Changing a minibinder's interface with MarR

The target was the regulatory protein MarR from Desulfovibrionaceae, a member of a family of DNA-binding transcriptional regulators. The binder was an 89-residue helical miniprotein.

Target sequence: MNKNIDTRIPDRDVVEFEHLMESLFQCCRERLQYQSERFELPDAELRCLLLFEGERYLTAKGLAYRLNVAKSRVTKLVSALVRRGLLASLPDPADSRVKLLSLTPEGGRLIGEIARFRFEAHQAVLAWFNPEQRAELLHSLSLLSRHMKSVRDLMA

Starting binder sequence: SKEADAEFFLLLLQLLDTEDKEEKKKLIDQMLDIAKEYGKDWAEDYLEELKEEQSEEALDALVDAIWDNEDFDFVEAIAAAAEEDAENQ

This is the structural model for those sequences.
């Protein structure tokens, strides 16, 4: 499909778009830093732990794939989380050579606390918008996300 | 022993954080000593290959062998060591 470049897009809109995107990314980075400090987990360990949200079991290979890191990096992350009492292992009943990783009860409790914190933070942001504004925001963000993915794919 | 298992694993973690090839060789030698003394035959060939080559492929092979080992569960070893440290606090 031919992507027709519209010469009616003002330079000022492109510049403002760039600034808004950077500002939003910075806000997201600051929230992640705050979560890391509040829950006393380095960002990488926190990201690894959160992959278990909604997952009963994961393997080291599954973690490496989802985190897009080498299995040696996963080994360090899992070790740290195990030492904190947040993850445990058990053999896969169908294949004892496979080790399944799961949340401990403390890990599950911590993920629940983080999820509640995240939900409340997003709720507080959305509370600044009336219902119509929220619908417009969510629609526009959905379109933006899809269009950014399309441009990325064309540049590949 | 559990102490040998914990030491072996802590050396692995140091090895994974080390960039210097000579320091890596020292860590690998320490792990080999533990493997030979405490019957970790499964690790010896992987450690010898890593010492000689020091490639990402050799490291990946060692890491895979650790994760896929039915007789050695480093996750349980770490958990036990962490519990002992907490009790001594």

The site on MarR centred on a helical stretch from K71 to R83, where lysines and an arginine lay among small polar and nonpolar residues such as S72, T75, V78, S79 and V82. Beside it were A60 and K61 in another helix, strands carrying S89, K99 and L101, and a loop containing S96, R97 and V98. The binder faced this surface with helices 1, 4 and 5 and the loop joining the last two.

All structures and effects on binding described here were predicted by computation, and none is an experimental result. Each variant was built from, and compared with, the best design so far, called the incumbent. Changes always refer to binder residues.

Variant 1. W67L + E76W caused a large decrease in predicted affinity. In helix 4 of the binder, W67 had lain against target A60, K71, V78 and L101 and formed a hydrogen bond with target T75, whereas binder E76, in helix 5, had no lasting contact. The variant could not be placed reliably on the target. Leucine has neither the broad ring nor the hydrogen-bond donor of tryptophan, which made W67L the likelier cause, although the two changes were not separated.

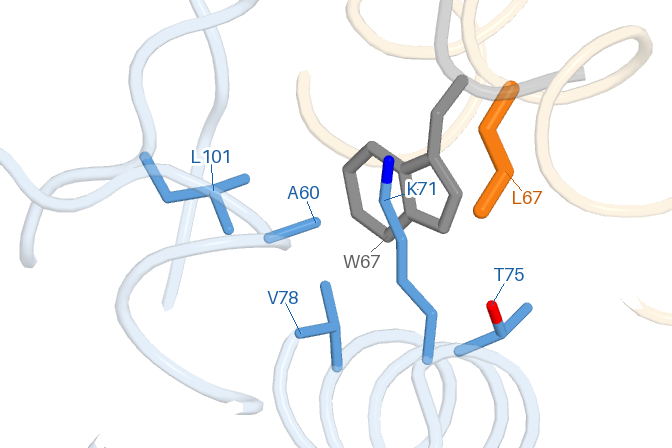
W67L laid onto the earlier design's pose near target A60, K71, T75, V78 and L101, with the old side chain gray, the new one orange and target residues blue. These views use one predicted model apiece and draw its polar contacts as dashes; the text counts only contacts that most of the models share.

Variant 2. With F9Y + N69T, predicted affinity stayed about level. Binder F9, in helix 1, had rested against target S79, and the added hydroxyl of tyrosine formed a hydrogen bond with that serine. In the binder's loop, T69 kept the backbone hydrogen bond that N69 had made to target K99. An extra hydrogen bond need not be a net gain, since both partners give up bonds to water to form it.

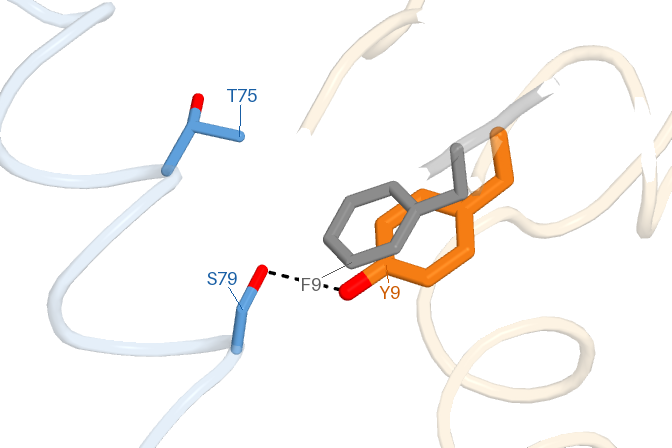
F9Y beside target T75 and S79.

Variant 3. Predicted affinity decreased with V63A + A79L. Binder V63, in helix 4, had nestled against target K71 and S72, while binder A79, in helix 5, had only grazed target V82. No dependable binding arrangement emerged for the variant. Alanine may have left a gap at position 63, or leucine may have crowded position 79.

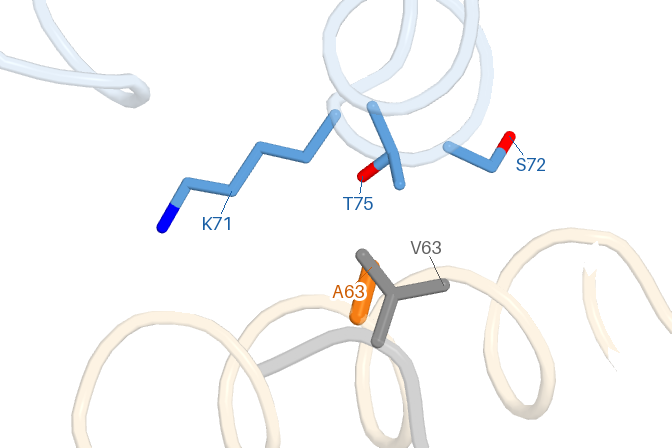
V63A beside target K71, S72 and T75.

Variant 4. W67F alone decreased predicted affinity. The smaller ring still met target A60 and K71 and now touched K61, but it no longer reached V78 or L101 and could not hydrogen-bond to T75. Binder D60 and D64 gained salt bridges to target K71 and K61, respectively, and binder F9 reached target T75. Meanwhile, binder D73 lost its hydrogen bond to target S89, and binder F74 left T75. Aromatic character was evidently not enough at position 67, suggesting that tryptophan's size, its ring NH or both mattered.

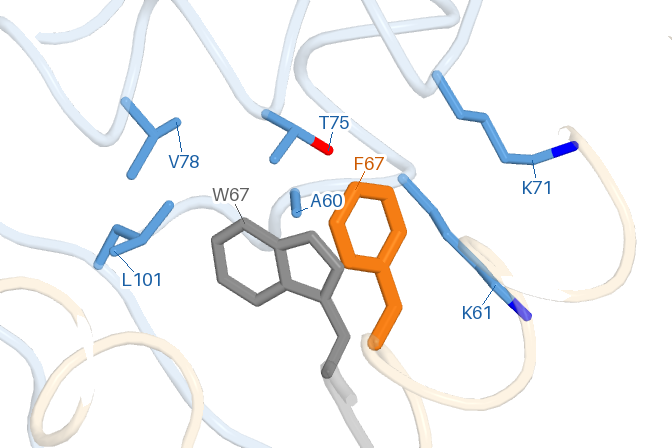
W67F among target A60, K61, K71, T75, V78 and L101.

Variant 5. F74N brought a steep decrease in predicted affinity. Binder F74, in helix 5, had leaned on target T75, and with asparagine there the model found no convincing complex. A small polar amide is a poor substitute for a ring covering a threonine's methyl group. The ring may also have supported the binder's own fold, so its short reach across the interface may have understated its role.

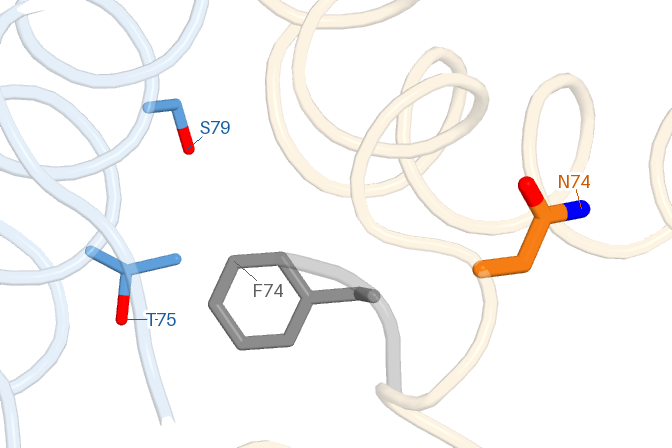
F74N laid onto the earlier design's pose near target T75 and S79.

Variant 6. For W67P + I78Y, the decrease in predicted affinity was large. Besides removing the tryptophan, this variant replaced binder I78, which had sat in helix 5 against target S79, V82 and R83. Its position on the target was left uncertain. Proline tends to disrupt helices, and tyrosine may have been too bulky for the isoleucine's space. Because position 67 was already known to be sensitive, the result said little about position 78.

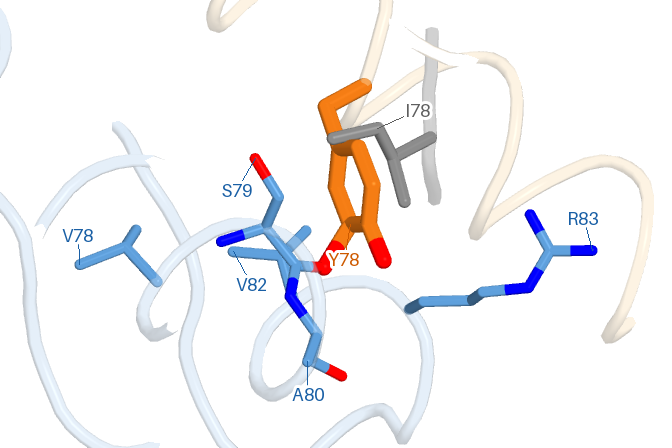
I78Y beside target V78, S79, V82 and R83.

Variant 7. E70F + V75K lowered predicted affinity. Binder E70, in the loop, had hydrogen-bonded to target S96 and lain along R97, while binder V75, in helix 5, had touched target V82 and S89. The variant yielded no trustworthy placement. Phenylalanine removed an acid from a basic neighbourhood, and lysine put a positive charge where a compact nonpolar group had fitted. Either could have been responsible.

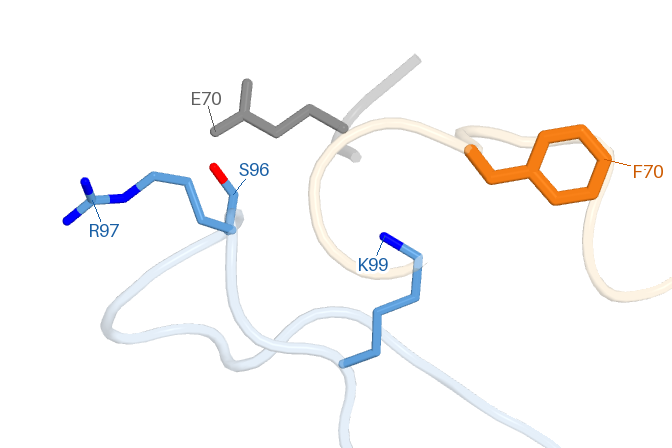
E70F laid onto the earlier design's pose near target S96, R97 and K99.

Variant 8. Predicted affinity decreased sharply with E52D + W67L. Binder E52, in helix 3, had made no consistent target contact, and the mode of binding was again unresolved. W67L had now given the same result alongside two different changes away from the interface, strengthening the inference that leucine could not replace the tryptophan around target K71 and T75.

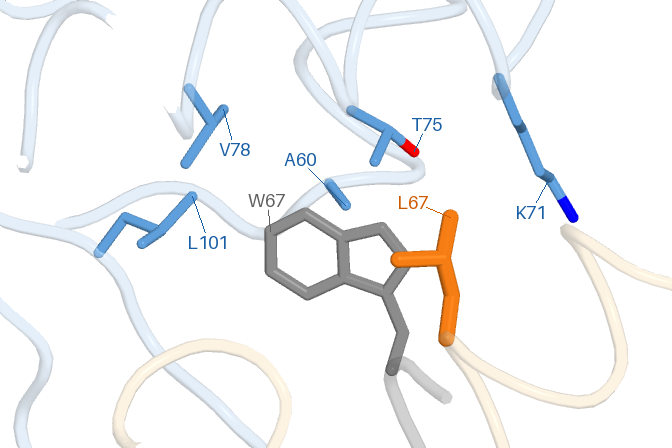
W67L among target A60, K71, T75, V78 and L101.

Variant 9. L13G + D64E produced a decrease in predicted affinity. Binder L13, in helix 1, had covered target K76 and S79, and binder D64, in helix 4, had formed a salt bridge with target K71. The new contacts could not be established. Glutamate preserved the charge, whereas glycine removed a whole side chain and generally weakens helices, so L13G was the more plausible, though unproven, cause.

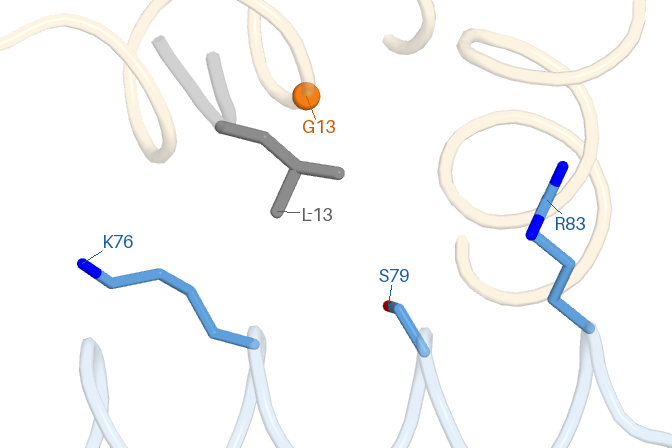
L13G beside target K76, S79 and R83.

Variant 10. L13Q + L59Y decreased predicted affinity by a wide margin. Binder L59, in helix 4, had only brushed target S72, and the variant settled into no clear arrangement on MarR. Glutamine put a polar group where binder L13 had met target K76 and S79, while tyrosine added bulk that might have disturbed either the interface or the binder's core. Their effects could not be told apart.

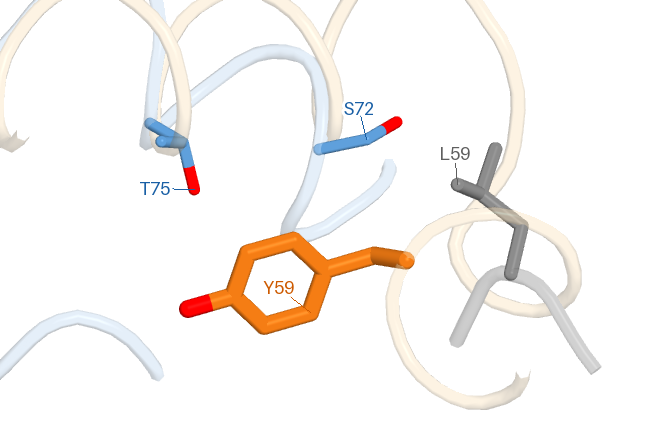
L59Y laid onto the earlier design's pose near target S72 and T75.

Variant 11. F9H + L13I left predicted affinity essentially unchanged, although the binder shifted on the target. Binder H9 made no steady contact, and binder I13 only skimmed target T75, S79 and R83. Binder D17 traded its salt bridge with target K76 for one with R83, and binder L16 left target S72. Binder W67 exchanged target V78 for K61, while binder D64 came to lie against target K71. The new contacts may have offset those lost, suggesting that helix 1 had more than one workable position.

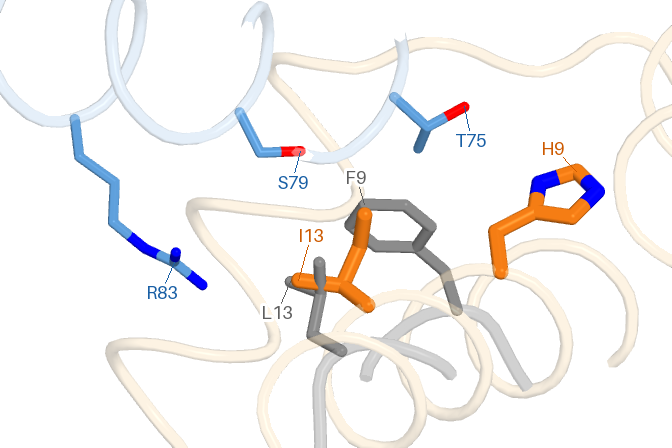
L13I and F9H near target T75, S79 and R83, with the old binder laid onto the new pose.

Variant 12. D64R made little difference to predicted affinity. Reversing the charge removed this residue's salt bridge with target K71, but the arginine lay against the lysine, and binder D60, one helical turn away, took over the bridge. Binder F9 also gained target T75, while binder V63 lost target S72 and binder W67 lost target V78 and L101. The neighbouring acid probably cushioned the reversal, so the K71 bridge did not have to come from position 64.

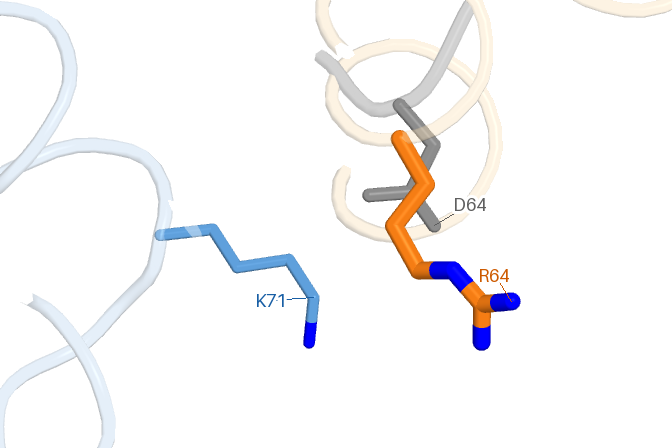
D64R beside target K71.

Variant 13. A decrease in predicted affinity followed V75S. Serine hydrogen-bonded to both the backbone and the side chain of target S89, but gave up valine's nonpolar contact with target V82. Binder D73 also lost its hydrogen bond to S89 and its contact with target K99. The new polar bonds apparently did not repay these losses.

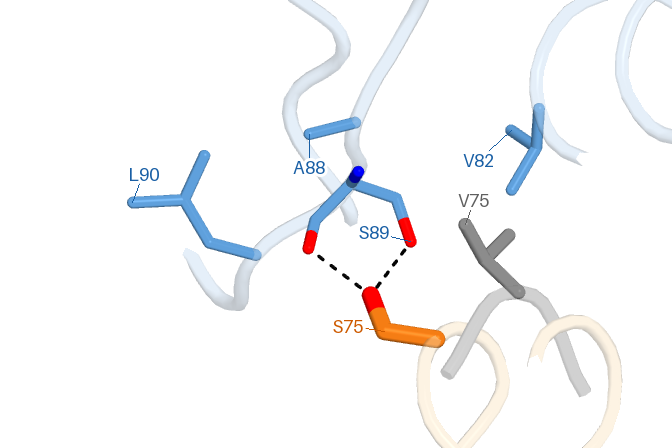
V75S near target V82, A88, S89 and L90.

Variant 14. V63I increased predicted affinity and became the incumbent. Isoleucine touched the same target residues as valine, K71 and S72, and binder D73 lost its hydrogen bond to target S89, so no new partner explained the gain. The extra carbon may have filled the space beside the lysine's nonpolar stem more snugly. Isoleucine also suits a helix somewhat better than valine does.

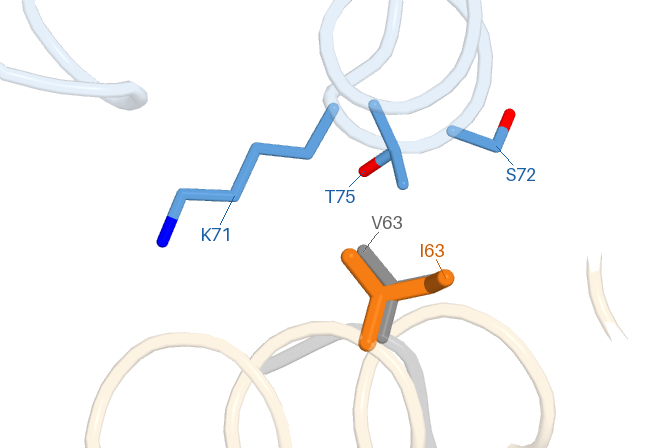
V63I beside target K71, S72 and T75.

Variant 15. Predicted affinity increased with K26E + D68F, and both changes were carried forward. In the binder's loop, D68 had only lightly touched target R97, whereas F68 settled against target V98. Binder D60 and D64 drew against target K71, and binder W67 gained target K61 while losing V78 and L101. Binder position 26, in helix 2, had no steady contact before or after, though a more negative binder might suit this basic site. Neither change could be credited alone.

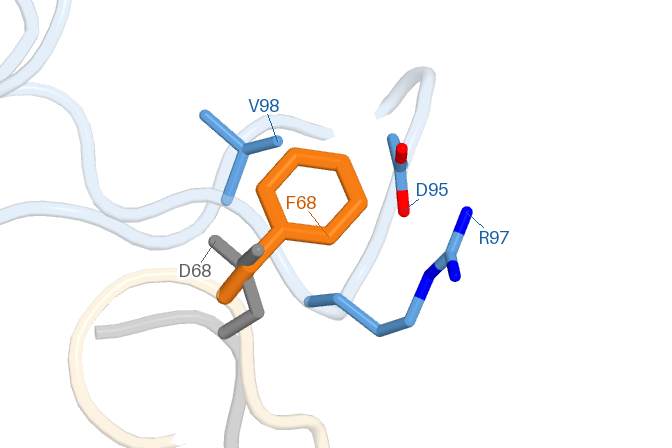
D68F near target D95, R97 and V98.

Variant 16. D17N had no appreciable effect on predicted affinity, and the incumbent stayed. In the binder's helix 1, the salt bridge from D17 to target K76 became a hydrogen bond from N17. A neutral polar partner seemed to serve this lysine about as well as a charged one.

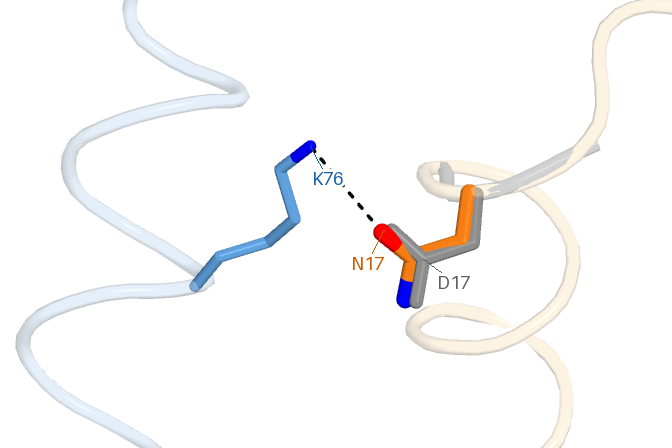
D17N beside target K76.

Variant 17. F68D + F74W gave an increase in predicted affinity and replaced the incumbent. The restored binder D68 gave up phenylalanine's contact with target V98 and formed a salt bridge with target K61. Binder F74 had by then been resting against target K99, whereas W74 lay over target T75 and V78. The larger ring plausibly covered this patch better, consistent with the large decrease for F74N, although the new salt bridge may have shared the credit.

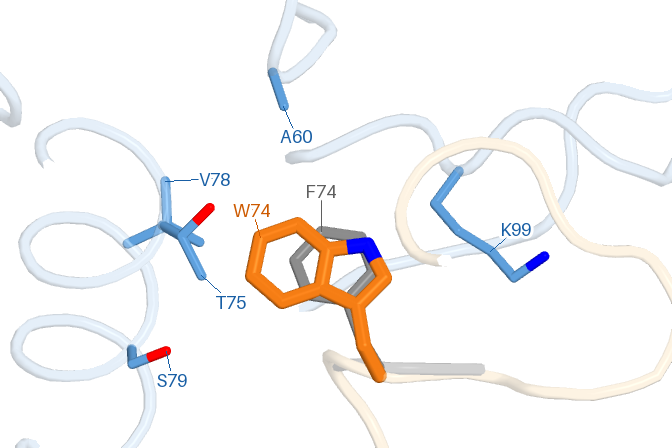
F74W among target A60, T75, V78, S79 and K99.

Variant 18. After I78V, predicted affinity was much the same, and the change was not kept. The binder's valine retained contact with target S79, V82 and R83. Unlike the same one-carbon difference at binder position 63, this one appeared to matter little.

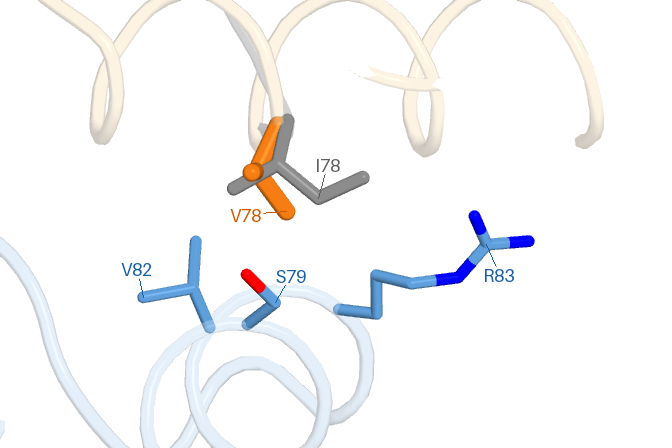
I78V beside target S79, V82 and R83.

The best design overall was variant 17, which differed from the start by K26E + V63I + F74W, position 68 having returned to aspartate. Its predicted affinity was far higher than the starting binder's, and its interface was modelled with confidence.

Final binder sequence: SKEADAEFFLLLLQLLDTEDKEEKKELIDQMLDIAKEYGKDWAEDYLEELKEEQSEEALDALIDAIWDNEDFDWVEAIAAAAEEDAENQ

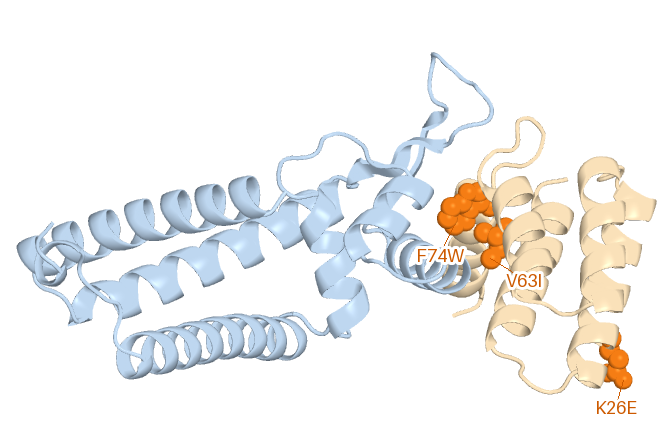
The whole final complex, with the target pale blue, the binder pale orange and the side chains that differ from the start shown as orange spheres.

The predictions favored a binder that covered the target's K71 to R83 helix with large rings and branched nonpolar side chains. Binder W67 was central, finally contacting target A60, K61, K71 and V74 and hydrogen-bonding to T75, and every variant replacing it lost predicted affinity. Binder position 74 called for an aromatic ring, with tryptophan over target T75 and V78 in the best design. Isoleucine was preferred to valine at binder position 63, and valine to serine at position 75, facing target V82, S89 and L101. Binder position 78 accepted isoleucine or valine, while leucines at 13 and 16 covered the target helix around K76.

Around this core, the predictions favored acidic or polar partners for the target's basic residues, such as binder D17 for K76, D64 for K71 and D68 for K61, although the charges at 17 and 64 each proved replaceable. They argued against shrinking either central ring, putting polar side chains at binder positions 74 or 75 and, less certainly, placing glycine or glutamine at 13. Close nonpolar fit appeared to count for more than adding hydrogen bonds.